Interviewer: What chemical problem does this site on the ketosteroid isomerase-like protein from Lewinellaceae pose?

Designer: It mixes charged side chains, aromatic rings and loops rich in glycine and proline, so a binder must satisfy polar groups while covering nonpolar surface. The structures are computed, and each change's effect is inferred from predictions rather than measured.

Interviewer: The target is: MIRPFVFLFTSLVTMPGVAQQFTGDQADIEAIRRAATAFSEAYVNADYERMANAYTENGHILPGGSPIVTGREAIVKRWRLPEGVKILEHATESVELKVLDDYAYDLGYYRGRTRRPDGSEAEWGGKYVIVWRKLDGEWLMHVDMWNSGE

The starting binder, a nanobody numbered sequentially along its chain, is: QVQLQESGGGLVQAGGSLRLSCTASGRTDNIYAMGWFRQAPGKDREFVAAISRSGDYTDNAGSVKGRFTISRDNAKNTVYLQMNSLKPEDTAVYYCAAGVDLFGRSDAHVLYWGQGTQVTVSS

Predicted starting complex, target first:
Amino acid sequence: MIRPFVFLFTSLVTMPGVAQQFTGDQADIEAIRRAATAFSEAYVNADYERMANAYTENGHILPGGSPIVTGREAIVKRWRLPEGVKILEHATESVELKVLDDYAYDLGYYRGRTRRPDGSEAEWGGKYVIVWRKLDGEWLMHVDMWNSGE
Amino acid sequence: QVQLQESGGGLVQAGGSLRLSCTASGRTDNIYAMGWFRQAPGKDREFVAAISRSGDYTDNAGSVKGRFTISRDNAKNTVYLQMNSLKPEDTAVYYCAAGVDLFGRSDAHVLYWGQGTQVTVSS
Repeated sequence: MIRPFVFLFTSLVTMPGVAQQFTGDQADIEAIRRAATAFSEAYVNADYERMANAYTENGHILPGGSPIVTGREAIVKRWRLPEGVKILEHATESVELKVLDDYAYDLGYYRGRTRRPDGSEAEWGGKYVIVWRKLDGEWLMHVDMWNSGE
Repeated sequence: QVQLQESGGGLVQAGGSLRLSCTASGRTDNIYAMGWFRQAPGKDREFVAAISRSGDYTDNAGSVKGRFTISRDNAKNTVYLQMNSLKPEDTAVYYCAAGVDLFGRSDAHVLYWGQGTQVTVSS
């Protein structure tokens, strides 16, 4: 059981040691991981413009219990935090990341921490699969699906 | 800011039924799931049931599956928990929960809690 709550998740620079399998151009792999880190930073800062621009123009997210959400505007609406809610930490760790020319698939774990309107905090995590696309020299999320739990 | 108001708790004999209601008020446009957790004396709060904003997707804890049914009336922003075939083990304070996601059966994505309503099931 992970103790304390400062967790290896607080700085979001490193994740627990999970075997990783990265395949493809090293520069592309590094760029995808930087894009993932930038998204986590935008989420923590509630920077919705940066969050929207992390997706392709017609990108998709697949939240649990919901229809597929398509397009930057709709995706940001889904990610927008209610008043009094703050994401205190967010990070992803790729387990398998395979770059195939201008596409990549990326599966791994995410973790985060939220402050609720009443001031209480909750830690969360789960698994994701992301299809990335390289467009105009930038790696953007085209399909982003996740579910809770490990 | 969202407020959750539960009702419908009480005392009932084993084998009986109760229906809990939870009405959400305030700005609910960022609430994507609602549901119920319960806490028995001396135990951790546990997931009971969840329903999506559309009402099309539901989940129930294994311990209540087949006995409890969650539903919602979108016009009233109200979620119901129909509890049938109640057992003494169902005795708990039942909390309405609302948030971004309850379908991992975890309270991690709960943003708002009700004050709780007592359900007591006697032998």

Take Y to G at position 57 in CDR2, with H to Y at 109 and L to K at 111 in CDR3. Is that worth pursuing?

Designer: No, it is predicted to bind far worse. Originally these residues rest on the target's G65, W124, and P82 and V85, respectively. The variant has no reliable pose, so I cannot single out a cause.

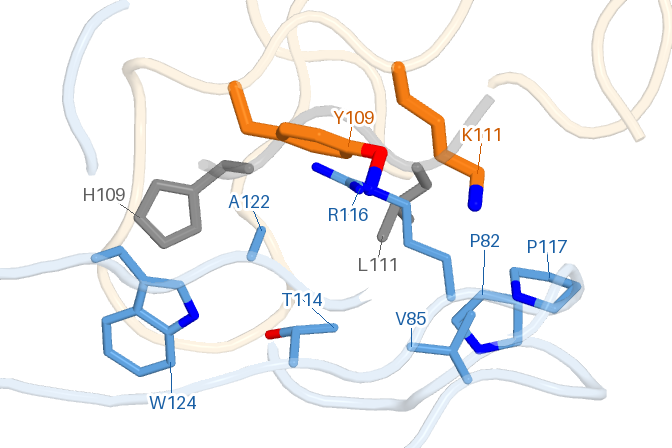
H to Y at 109 and L to K at 111 near target W124, P82 and V85, with old side chains gray, new ones orange and target residues blue. Dashes in these pictures mark polar contacts in a single prediction; the discussion ignores those that don't recur across predictions.

Interviewer: With V to R at position 100 in CDR3, does the binder hold on differently?

Designer: Yes, it holds better in the prediction. Valine only grazes target R78. Arginine reaches far enough to hydrogen-bond to target Y43 and the W79 backbone, which apparently outweighs the nearby positive charge of R78. This becomes the working design.

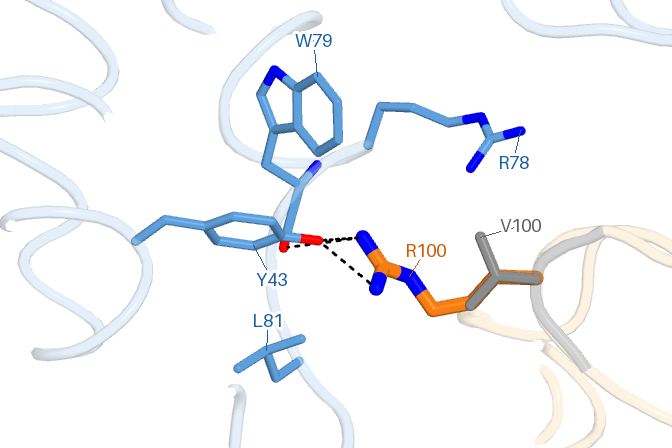
V to R at 100 beside target Y43, R78 and W79.

Interviewer: Is Y to S at position 57, D to W at 107 and L to V at 111 a downgrade?

Designer: Yes, a large predicted downgrade. S57 still meets target G65, and W107 keeps the backbone bond to target R116 while leaning against it. V111 trades target P82 for P117. Shrinking two side chains may cost more than the new contacts repay.

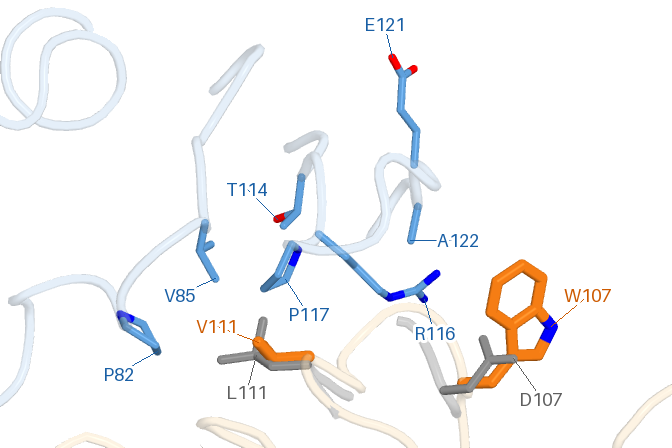
L to V at 111 and D to W at 107 near target P82, V85, R116 and P117.

Interviewer: Is N to D at position 30 in CDR1, F to Y at 103 and L to I at 111 promising?

Designer: No, predicted binding is weaker. D30 stays on target P82, and Y103 covers target G64 as well as G65. I111 makes the same shift from P82 to P117 as valine, a suspect but not an isolated cause.

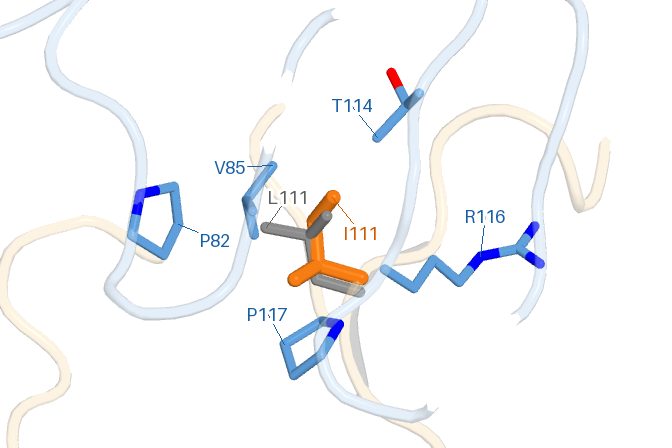
L to I at 111 near target P82, V85 and P117.

Interviewer: Does S to T at position 106 alter the grip?

Designer: Not really, the prediction is about the same. Serine has no steady contact, and threonine only brushes target G149 and E150, so the extra methyl seems to add little.

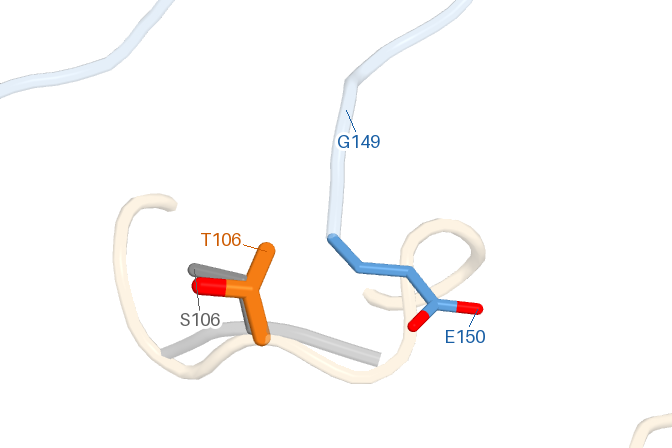
S to T at 106 near target G149 and E150.

Interviewer: Should R to L at position 100 count as a downgrade?

Designer: Yes, the modelled binding drops. Leucine just skims target R78 and cannot hydrogen-bond to target Y43 or W79. Removing the like charge evidently does not compensate.

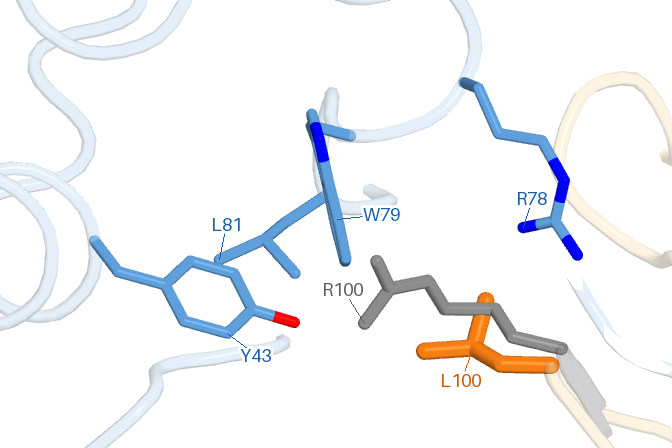
R to L at 100 beside target Y43, R78 and W79.

Interviewer: Is F to G at position 103, S to H at 106 and L to W at 111 worth following up?

Designer: No, it is expected to bind worse. G103 gives up target G65, H106 finds no lasting partner, and W111 covers target P82 and V85 as leucine does. Lost packing or a looser loop could be responsible.

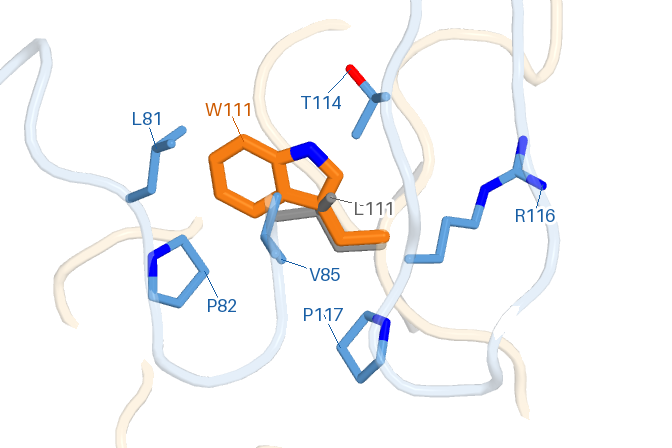
L to W at 111 near target P82 and V85.

Interviewer: What happens to the hold with Y to T at position 32, S to L at 52 and R to K at 100?

Designer: It weakens sharply in the prediction. The original residues engage the target's R78, G65, and Y43 and W79, respectively. With all three replaced no trustworthy pose emerges, so lysine cannot be judged separately.

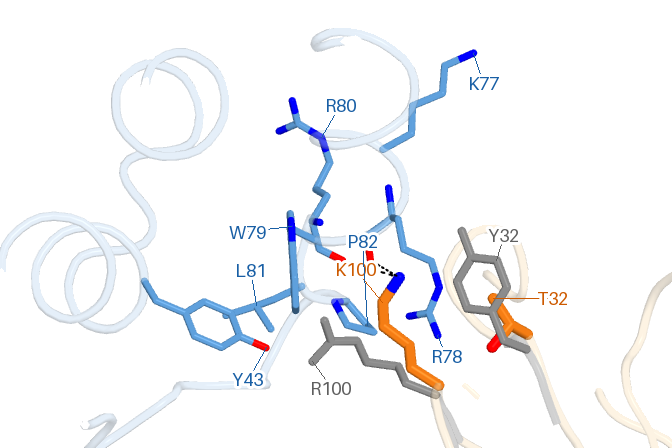
R to K at 100 and Y to T at 32 near target Y43, R78 and W79.

Interviewer: Is N to S at position 30 a step down?

Designer: No, it is essentially a lateral move in predicted binding. Both small polar residues sit against target P82, so the amide seems dispensable. The working design keeps N30.

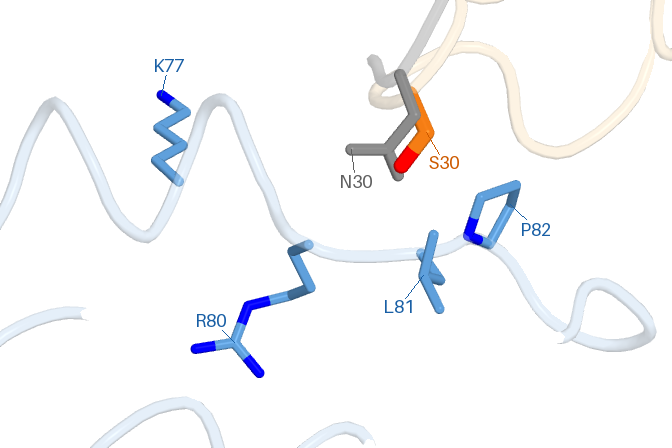
N to S at 30 beside target R80 and P82.

Interviewer: Is N to S at position 30 worth pursuing together with Y to F at 57 and D to E at 101?

Designer: Yes, it is predicted to bind better. S30 and F57 keep their contacts with target P82 and G65. The longer E101 trades a hydrogen bond to target S148 for one to W146 and lies against that ring, while the binder's F103 leaves G65. Since S30 alone is neutral, the gain probably involves the other two. All three enter the working design.

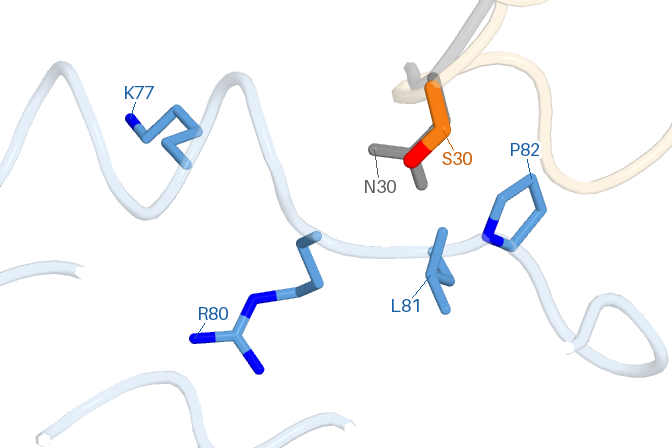
N to S at 30 near target R80, L81 and P82.

Interviewer: Do S to I at position 54, D to N at 107 and A to K at 108 affect the hold?

Designer: Yes, the modelled hold loosens. I54 goes from skimming target G65 to resting on P67, N107 keeps the backbone bond to target R116, and K108 stays on target W124. The contacts don't explain the loss, though added positive charge near R116 might.

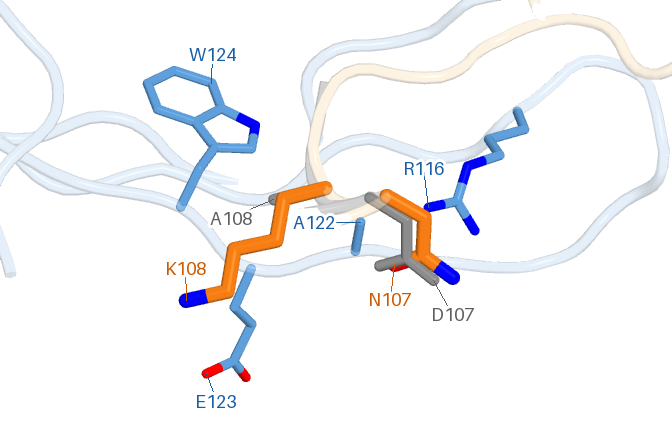
A to K at 108 and D to N at 107 near target R116 and W124.

Interviewer: Would Y to D at position 32, G to S at 104 and H to R at 109 be a downgrade?

Designer: Yes, a predicted downgrade. D32 replaces ring packing with a salt bridge to target R78, S104 grazes target S148, and R109 remains on target W124. But the binder's R100 loses its bonds to target Y43 and W79, which may cost more than the salt bridge supplies.

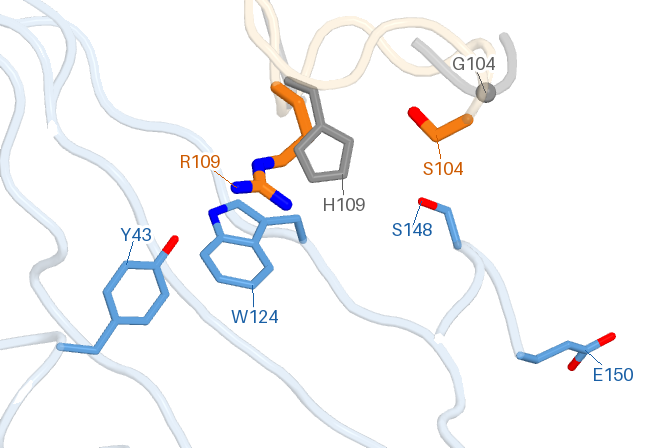
H to R at 109 and G to S at 104 near target W124 and S148.

Interviewer: Is L to I at position 111 useful by itself?

Designer: No, computed binding is worse. Isoleucine keeps target V85 but again exchanges P82 for P117, and the binder's E101 stops packing against target W146. These side chains are isomers, so shape seems to matter: branching next to the backbone may fit poorly here.

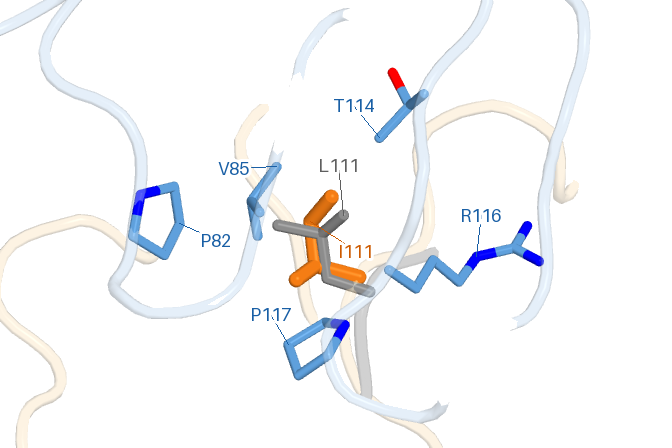
L to I at 111 among target P82, V85 and P117.

Interviewer: With Y to N at position 32, R to I at 100 and S to T at 106, does it hold differently?

Designer: Yes, it is predicted to lose much of its hold. By now R100 bonds to target Y43, R78 and W79 and lies along L81 and P82. I100 and N32 merely brush R78, and T106 loses a faint contact with target E150. Threonine was neutral earlier, which points to the other two.

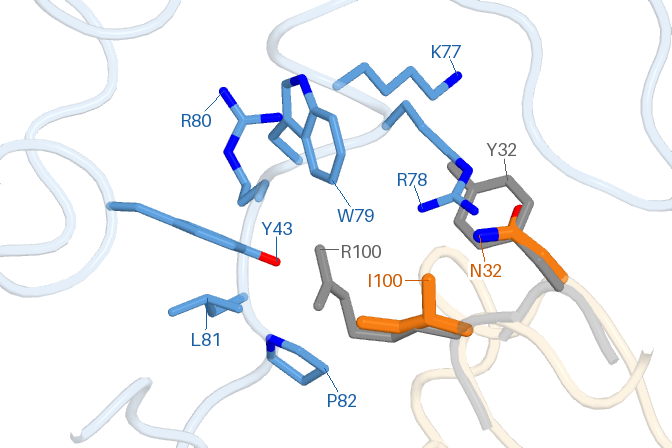
R to I at 100 and Y to N at 32 near target Y43, R78 and W79.

Interviewer: Is S to N at position 54, S to Q at 106 and D to L at 107 a setback?

Designer: Yes, predicted binding falls. N54 loses its light touch on target G65, and Q106 only skims the region around target W124 and S148. L107 keeps the backbone bond to target R116, but losing an acid beside that arginine may hurt.

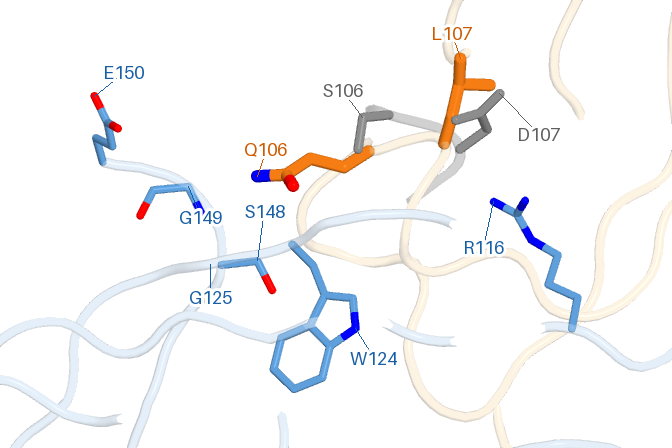
S to Q at 106 and D to L at 107 near target R116, W124 and S148.

Interviewer: Is Y to N at position 32 worth having alone?

Designer: No, it is expected to bind far worse. Asparagine still contacts target R78, but the binder's R100 loses its bond to the target's W79 backbone. I infer that the tyrosine ring both gives R78 a broad surface and helps position R100.

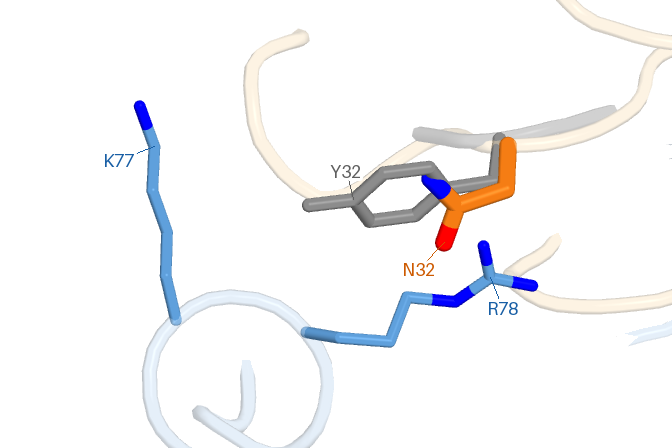
Y to N at 32 beside target K77 and R78.

Interviewer: Do T to L at position 28 in CDR1, S to D at 54 and F to L at 103 shift the grip?

Designer: Yes, the predicted grip improves. Positions 28 and 103 have no steady target contact before or after. D54 settles against target P67, and the binder's H109 gains a hydrogen bond to target S148. Both contacts also appear in the weaker I54 design, so they don't fully explain the gain. All three changes join the working design.

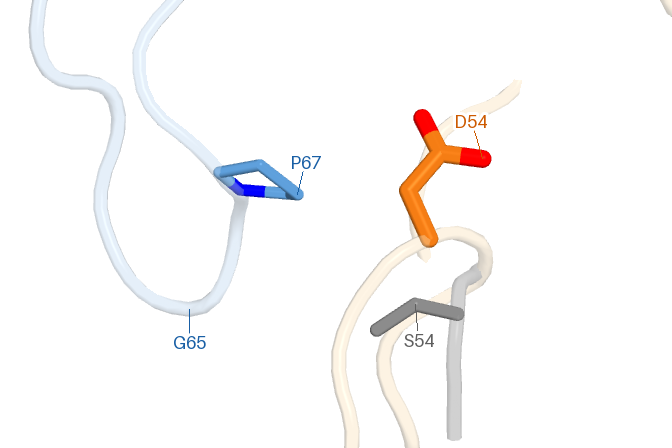
S to D at 54 near target G65 and P67.

Interviewer: Should D to M at position 54, F to Y at 57 and Y to I at 112 be considered a downgrade?

Designer: Yes, a steep one in the prediction. M54 leaves target P67, although Y57 and I112 stay on target G65 and P117. The binder's S52 loses its bond to the G65 backbone, and its R100 lifts off target L81 and P82. The damage seems distributed, with no one change isolated.

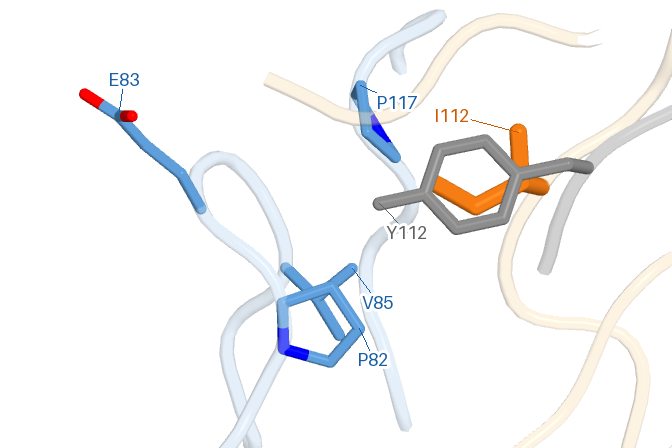
Y to I at 112 near target V85 and P117.

Interviewer: Which design is best overall?

Designer: The one carrying L28, S30, D54, F57, R100, E101 and L103. It has a confidently modelled interface and is predicted to bind far better than the start.

Its sequence is: QVQLQESGGGLVQAGGSLRLSCTASGRLDSIYAMGWFRQAPGKDREFVAAISRDGDFTDNAGSVKGRFTISRDNAKNTVYLQMNSLKPEDTAVYYCAAGRELLGRSDAHVLYWGQGTQVTVSS

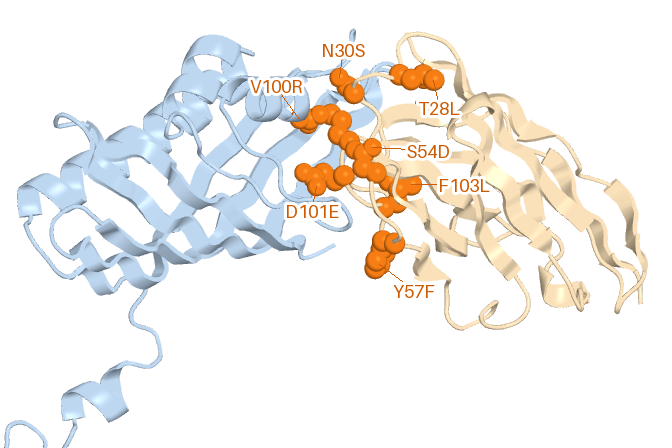
The final complex, with the target pale blue, the binder pale orange and side chains that differ from the start as orange spheres.

Interviewer: What does this target want from a binder?

Designer: The predictions favor arginine at 100, bonding to target Y43 and the R78 and W79 backbone, tyrosine at 32 against target R78, and leucine at 111 on target V85. Single changes support all three.

With less certainty, they favor glutamate at 101 on target W146, aspartate at 54 on target P67, and S52 and F57 against target G65. In CDR3, D107 and V110 make backbone bonds to target R116, with D107 adding a salt bridge, while A108 and H109 cover target W124 and Y112 rests on target P117. Positions 30 and 106 tolerate the small polar swaps tried singly.

They argue against aliphatic side chains at 100, small polar ones at 32 and branching next to the backbone at 111. A new contact is no guarantee of better predicted binding, especially if it disturbs the hydrogen bonds of the binder's R100.